The target was a Tll0287-like domain-containing protein from Schleiferiaceae, possibly a single domain of it: MKKYAVFLVLLSFILFYKCGQNASDASEETQSQFTGQARIDAQKIVSVAQSALLAELQKGLEGGDPAKAVTYCNERAYPVTDSLSKHFGVMIRRVALKYRNPANKPDSIETAVLQHMAELSAKGQIPPAQTIDLFDGYIRHFEPIIMKPLCLNCHGVRERGDIAPATMDEIRKRYPDDRAYDFNLNELRGAWVVYMAANSAPDQKNK

The starting binder was a 113-residue nanobody: QVQLQESGGGLVQAGGSLRLSCAASGNIVSLYNMGWYRQAPGKEREFVAAITRDGTTYYADSVKGRFTISRDNAKNTVYLQMNSLKPEDTAVYYCASGPNGYWGQGTQVTVSS

Modelled complex:
């Protein structure tokens, strides 16, 4: 009984603070809430997807054979992201300007956002995540993928020897049009993209 | 209801320039993302450019460096400056606005070789 009373008091306290801020424009607050919640939800989804894919990559690197990791990740990457897309009821993609898998080739909007992120990266900045509504029925959340030490095994600088010859042979076998080489640490590798419905209610679209 | 009216389309020779305008009803241009799409006959509508509420601009790869999106909040108007026009830029150009995707009626741009 006391824990329910404390819980109800906390909920009432939170709602009271929210009510104290109700002087804000309801239209602007509603719009900000949709974008803010979409960003939070998409960040959670990306976190799960990135952790799952990283676990698969680390599993594929066991025994120190990066060539086998390429084969393993080639077989596992799509099933993992597809399963999570179905689980969350969204579309989850990985895209890059220099893509390895042709399925990760960006469309026009994805390219425009990636180019903006790349311009920030070229200035020495870490691009921020972007949650964007561009009027086609979707909110797109872009989470940048930044090169980390583990990424060098498959995406690093070739003349520096970051990528073992056996690994390069397997990459060329699996991805004959591969462009995802010669990345340094902290460079923009690409982005996660989560597609969410832009509006949960059609009537709000007409107001 | 938001109303968007495009203007400034027309016939122009390759290498020429046009400036499209999108006048919005209501005071929305400073509050929402604004953008341009285009549709050529027999093709899907494609993204051209956008300007976000905070002023960040995005461009389709095919127009980057040639087109510039801008806005004038006092006039509640969004512009598309189109330079170095090519025949492949021939399309109906649509202005779009947040929230929830309001669209104008479009303005025809025709680039002759």
């Amino acid at each position: 009984m006391k824990k329910y009373a404390v819980f109800l008091v906390l909920l009432s306290f939170i709602l009271f603070y929210k009510c104290g801020q109700n002087a804000s424009d309801a239209s602007e607050e509603t719009q900000s809430q949709f974008t803010g919640q979409a960003r939070i939800d998409a960040q959670k989804i990306v976190s799960v997807a990135q952790s799952a894919l990283l676990a698969e990559l680390q599993k594929g690197l066991e025994g120190g054979d990066p060539a086998k990791a390429v084969t393993y990740c080639n077989e596992r990457a799509y099933p993992v992201t597809d399963s999570l897309s179905k689980h969350f009821g969204v579309m989850i993609r990985r895209v890059a300007l220099k893509y390895r898998n042709p399925a990760n080739k960006p469309d026009s909007i994805e390219t425009a956002v990636l180019q903006h992120m790349a311009e920030l990266s070229a200035k020495g900045q870490i691009p921020p995540a972007q949650t964007i509504d561009l009027f086609d029925g979707y909110i797109r959340h872009f989470e940048p993928i930044i090169m980390k030490p583990l990424c060098l095994n498959c995406h690093g600088v070739r003349e520096r020897g970051d990528i073992a010859p056996a690994t390069m042979d397997e990459i060329r076998k699996r991805y004959p049009d591969d462009r995802a080489y010669d990345f340094n640490l902290n460079e923009l590798r690409g982005a996660w993209v989560v597609y969410m419905a832009a509006n949960s209610a059609p009537d709000q679209k007409n107001k | 209801q938001v109303q968007l009216q495009e203007s400034g389309g027309g016939l122009v020779q390759a290498g020429g320039s046009l400036r499209l305008s999108c006048a919005a009803s209501g005071n929305i241009v400073s509050l929402y993302n604004m953008g341009w799409y285009r549709q050529a006959p027999g093709k899907e509508r494609e993204f051209v450019a956008a300007i976000t509420r905070d002023g960040t601009t995005y461009y389709a790869d095919s127009v980057k460096g040639r087109f510039t999106i801008s806005r004038d909040n006092a006039k509640n108007t969004v512009y598309l400056q189109m330079n170095s026009l090519k025949p492949e830029d021939t399309a109906v150009y649509y202005c779009a606005s947040g929230p929830n995707g309001y669209w104008g009626q479009g303005t025809q741009v025709t680039v002759s070789s």

Residues are numbered sequentially along each chain, not by an antibody convention. All structures and binding outcomes here are computed predictions, not experimental findings.

The site comprised a helix running from target Ser108 to Glu119, a strand bearing Gln130 and Ile132, and a loop from Asp133 to Asp136, with Gln31 contributed by another helix. The nanobody's CDR2 and nearby framework faced the first helix and the strand, while CDR1, CDR3 and other framework residues gathered around the loop. Each design mutated the best sequence so far, called the incumbent.

The first design, Y58P, was predicted to bind far worse than the starting nanobody. In CDR2, Tyr58 had rested against target Ala112, Val113, His116 and Ile132 and hydrogen-bonded to Gln130, bridging helix and strand. Proline offers neither an aromatic face nor a hydroxyl, and the variant could not be placed reliably on the target.

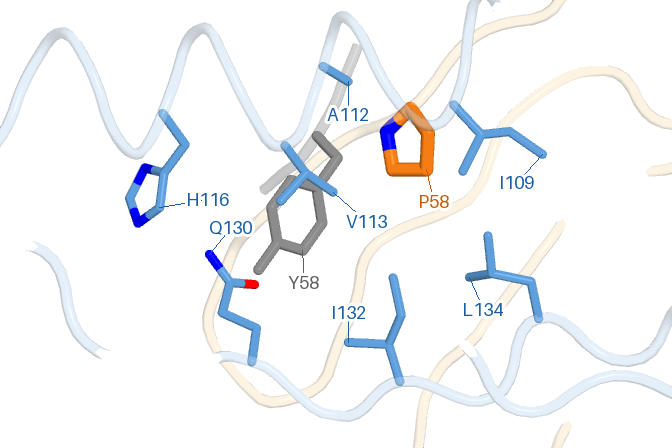
Y58P is shown with the old side chain in gray, the new one in orange and target residues, including His116, Gln130 and Ile132, in blue. Only one of the repeated predictions is pictured each time, with dashes for its possible hydrogen bonds; the description keeps to bonds found in a majority of the models.

Benchmarked against the incumbent, T56Y ranked far lower for predicted binding. Thr56 in CDR2 had lain against target His116, and tyrosine kept that contact while reaching Gln130. Elsewhere, binder Tyr37 gained contact with target Leu134, but binder Asn33 lost its hydrogen bond to the Asp133 backbone. The bulky ring may have disturbed the fit along the loop.

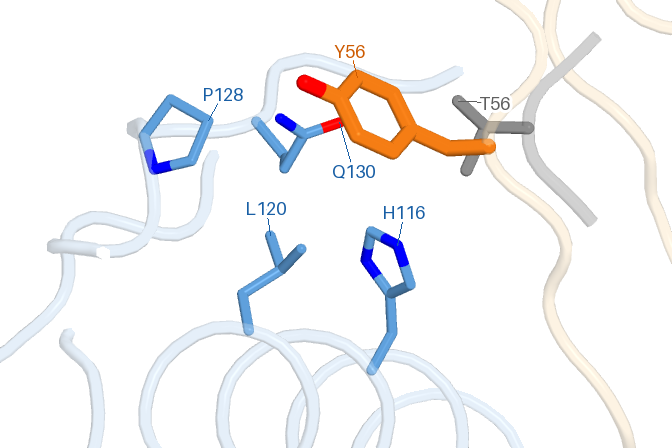
T56Y is shown beside target His116, Leu120, Pro128 and Gln130.

A96T was expected to leave complex formation about as it was, and was not retained. Like alanine, threonine at this CDR3 position touched target Phe135, although binder Trp103 lost its own contact with that ring. A little extra bulk seemed tolerable but brought no advantage.

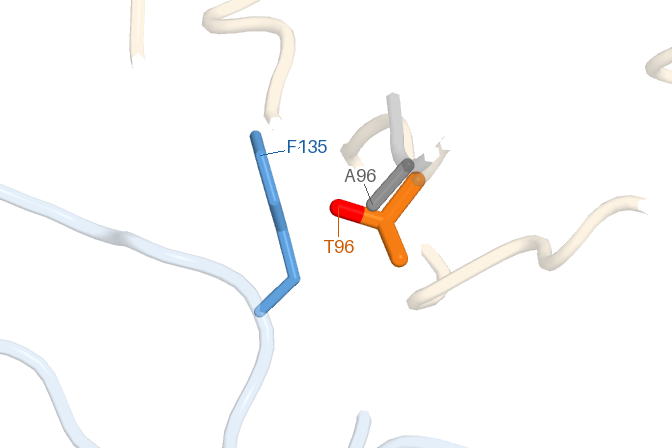
A96T is shown beside target Phe135.

With G98V, the modelled affinity fell sharply. Gly98 in CDR3 had only grazed target Phe135, and with valine no dependable binding arrangement emerged. A branched, nonpolar side chain may have fitted poorly so close to the target loop.

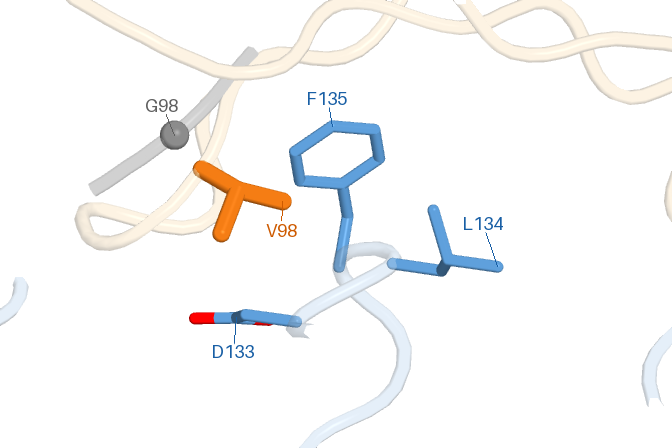
G98V, overlaid on the earlier design's pose, is shown with target Asp133, Leu134 and Phe135.

With G98D applied, predicted binding was much reduced. Aspartate reached target Asp133 and Phe135, and binder Tyr37 also met Phe135, while binder Tyr32 parted from target Gln31. The new carboxylate sat close to that of Asp133, and their repulsion probably outweighed the added contact.

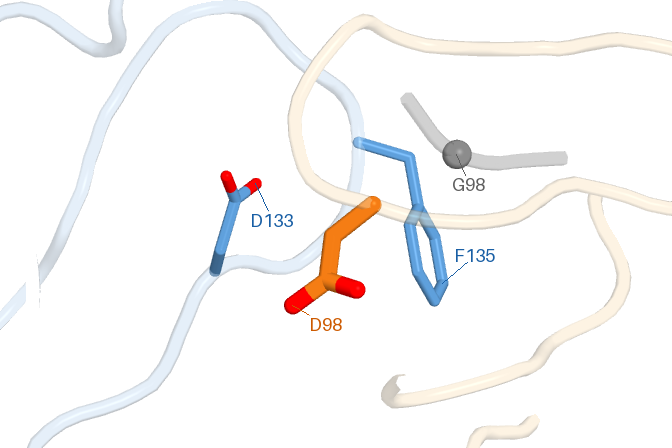
G98D is shown beside target Asp133 and Phe135.

After M34W, the binder was expected to bind much as before, and the incumbent stood. Methionine and tryptophan at this CDR1 position both made only marginal contact with target Phe135, so the larger ring apparently added no useful surface.

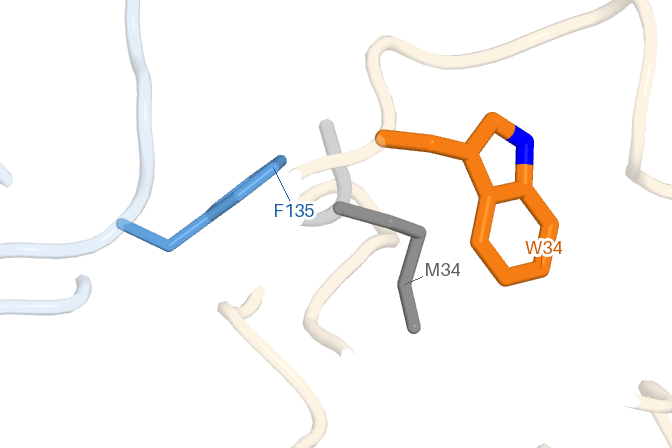
M34W is shown with target Phe135.

The Y58G design was judged far worse in predicted binding. Removing the side chain took away the bridge between target helix and strand, and no credible complex remained. Since flexible glycine fared as poorly as rigid proline, the missing tyrosine was the simplest explanation for both.

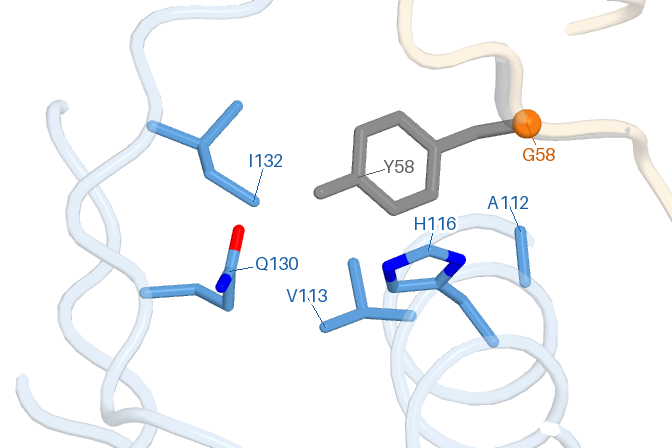
Y58G, overlaid on the earlier design's pose, is shown with target Ala112, Val113, His116, Gln130 and Ile132.

Set against the incumbent, N100R ranked higher for predicted binding. Asn100 in CDR3 had hydrogen-bonded to target Asn199, near the C terminus, whereas Arg100 formed a backbone-to-backbone hydrogen bond with target Ala201. That exchange may have helped, though it did not explain what the arginine side chain contributed. N100R was carried forward as the new incumbent.

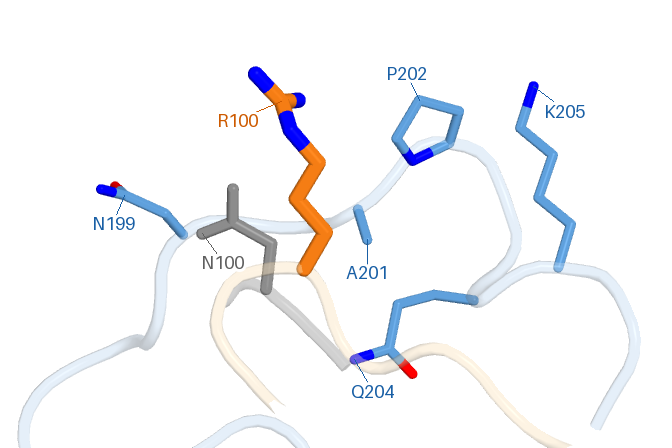
N100R is shown with target Asn199, Ala201 and their neighbors.

S97D was predicted to disfavor complex formation strongly. Ser97 in CDR3 had made only glancing contact with target Phe135, yet the variant had no well-defined position on the target. The contacts did not explain this, although an added negative charge might have been unwelcome near the acidic target loop.

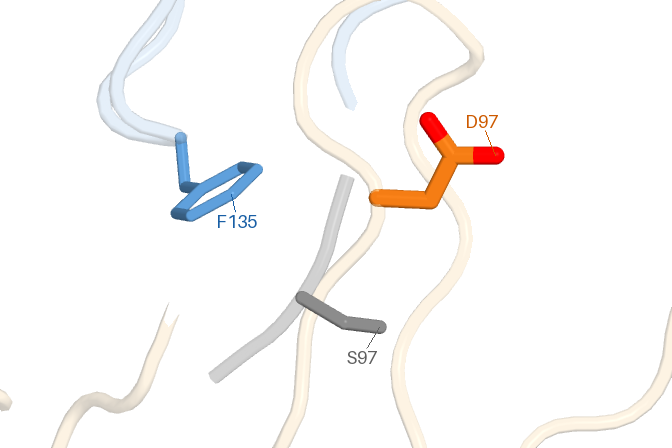
S97D is shown with target Phe135.

With N33L, the predicted affinity dropped steeply. Asn33 in CDR1 had done two jobs, hydrogen-bonding to the backbone of target Asp133 and leaning on Phe135. Leucine is similar in size but has no polar group to make that bond, which plausibly explained why no reliable complex was obtained.

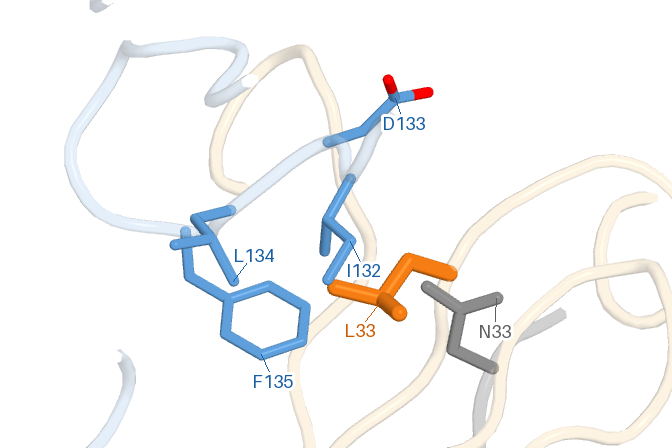
N33L is shown beside target Ile132, Asp133, Leu134 and Phe135.

With P99R applied, modelled binding was roughly maintained, and the mutation was not kept. In this incumbent, Pro99 of CDR3 merely brushed target Gln31, and arginine made a similarly faint contact with Ser27. Binder Tyr37 gained contact with target Phe135, without evident benefit.

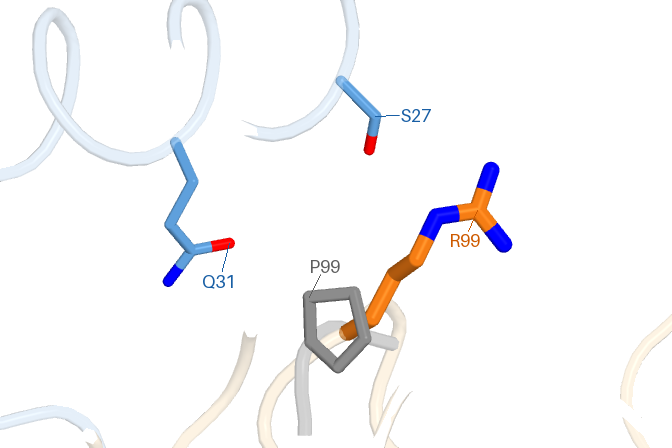
P99R is shown with target Ser27 and Gln31.

After A50M, the binder was predicted to bind more loosely. Ala50 in CDR2 had scarcely reached target Leu134, whereas methionine pressed against Ile132 and Phe135. The binder shifted, bringing its Phe47 against target Ser108 and its Tyr37 against Phe135, but Tyr37 lost its hydrogen bond to the Leu134 backbone. The added packing apparently did not compensate for the displacement and the broken bond.

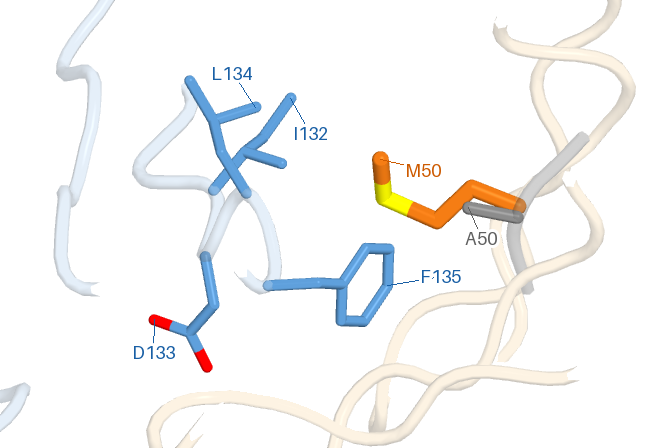
A50M is shown beside target Ile132, Asp133, Leu134 and Phe135.

The A96E design was predicted to bind far worse than the incumbent. Glutamate traded alanine's packing against target Phe135 for contact with Leu134 and a hydrogen bond to the Phe135 backbone. The binder moved, and although its Leu31 met target Glu28, its Asn33 left Phe135 and its Tyr37 again lost the bond to Leu134. A position that had accepted threonine seemed unable to house a longer, charged side chain.

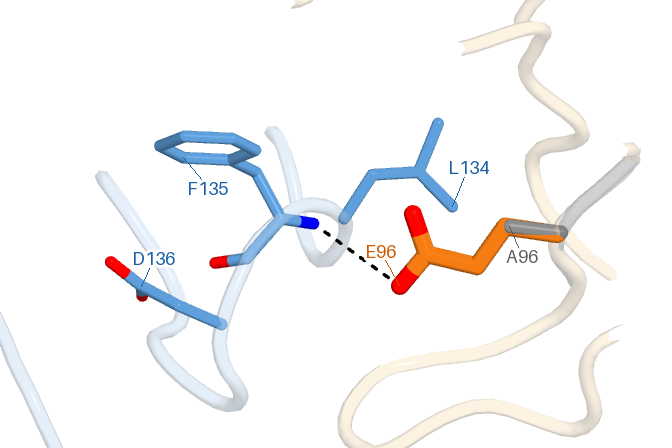
A96E is shown with target Leu134, Phe135 and Asp136, the old binder being overlaid on the new pose.

Compared with the incumbent, T56S ranked lower for predicted binding. Serine kept the hydroxyl but lacked threonine's methyl group, and contact with target His116 dwindled, while binder Leu31 gained contact with target Glu28. Together with T56Y, this suggested that a side chain of intermediate size suited the position.

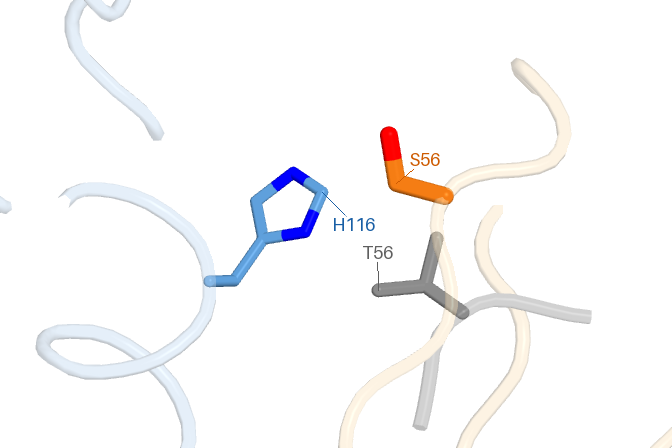
T56S is shown beside target His116.

G98S was predicted to favor complex formation. Where glycine had hardly engaged the loop, serine hydrogen-bonded to the backbone of target Asp133 and nestled against Asp133 and Phe135. The binder shifted so that its Tyr37 and Ala50 also closed on Phe135. Being small, neutral and polar, serine probably supplied a hydrogen bond without valine's branching or aspartate's charge. G98S joined N100R in the incumbent.

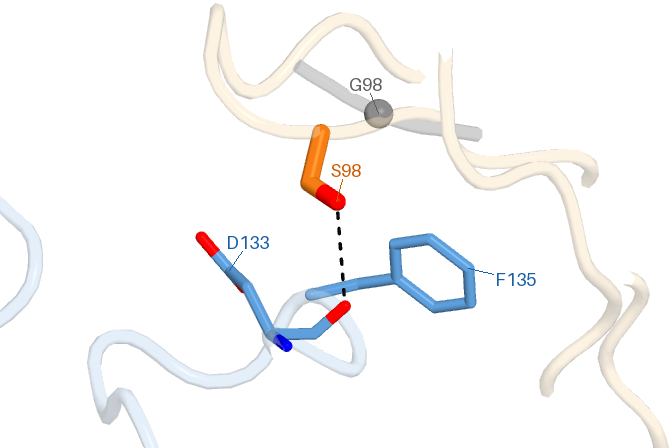
G98S is shown beside target Asp133 and Phe135.

With P99Y, the computed affinity fell. Pro99 now lay against target Gln31, but tyrosine found no lasting partner, and the neighboring binder Ser98 lost its bond to the Asp133 backbone. Proline may have helped to position that serine, a role it could not have had when P99R was tolerated next to glycine.

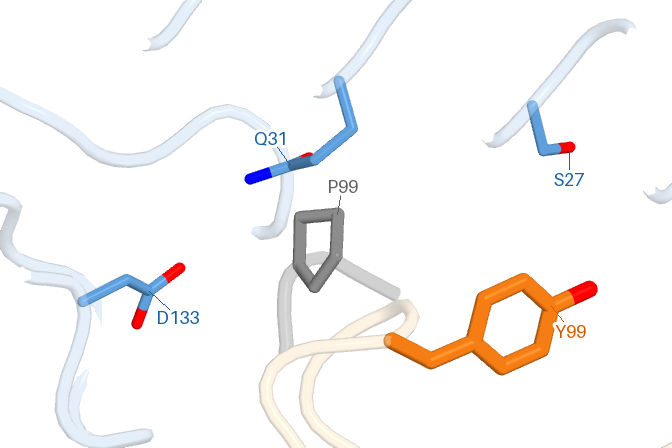
P99Y is shown with target Ser27, Gln31 and Asp133.

With T52L applied, predicted binding was about the same, and the incumbent was unchanged. Thr52 in CDR2 had made no persistent contact with the target. Leucine skimmed target Gln130, Ile132 and Leu134, presumably too lightly for its hydrophobic surface to count.

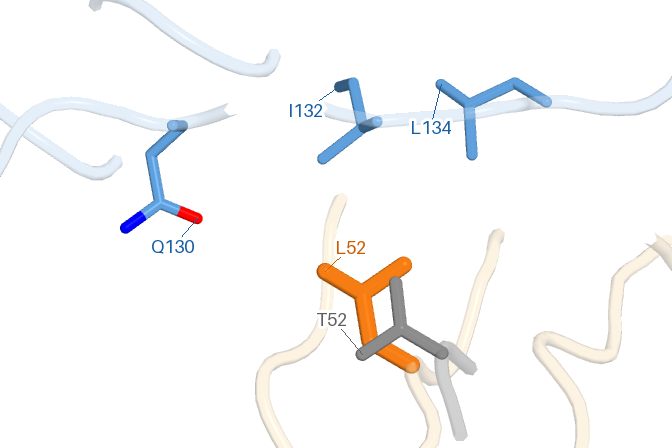
T52L is shown with target Gln130, Ile132 and Leu134.

The best design overall carried G98S and N100R. It was predicted to bind better than the starting nanobody, with a confidently modelled interface, and had this sequence: QVQLQESGGGLVQAGGSLRLSCAASGNIVSLYNMGWYRQAPGKEREFVAAITRDGTTYYADSVKGRFTISRDNAKNTVYLQMNSLKPEDTAVYYCASSPRGYWGQGTQVTVSS

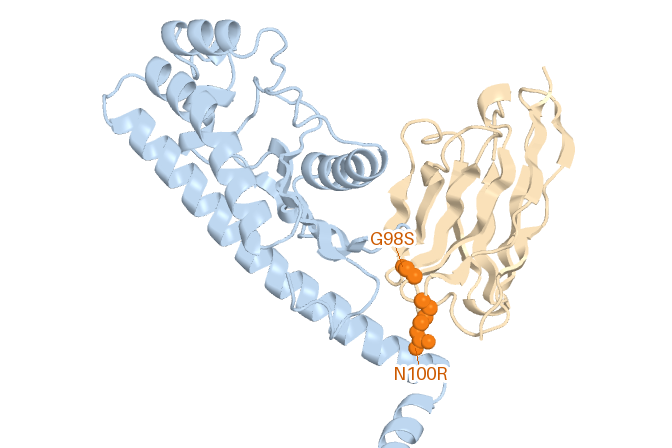
The final complex is shown with the target in pale blue, the binder in pale orange and the side chains from G98S and N100R as orange spheres.

For this target, the predictions favored a binder that held two patches together. At the helix and strand, they favored tyrosine at binder position 58, offering both a ring and a hydroxyl, and threonine at 56 against target His116. Binder Phe47, Asp61 and Lys64 added packing on target Ile109, a hydrogen bond to Gln115 and a salt bridge to Glu119, respectively, although none was tested by mutation.

At the loop, the predictions favored neutral polar side chains that bonded to the target backbone: binder Asn33 and Ser98 to Asp133, and binder Tyr37 to Leu134. Small residues at binder positions 50 and 96 completed the surroundings of target Phe135, along with binder Trp103, while proline at 99 and arginine at 100 suited the rest of CDR3. The predictions disfavored removing Tyr58 or Asn33, enlarging or trimming Thr56, acidic residues at 96 to 98, valine at 98 and tyrosine at 99. They repeatedly disfavored larger side chains that gained contact while hydrogen bonds to the target loop were lost.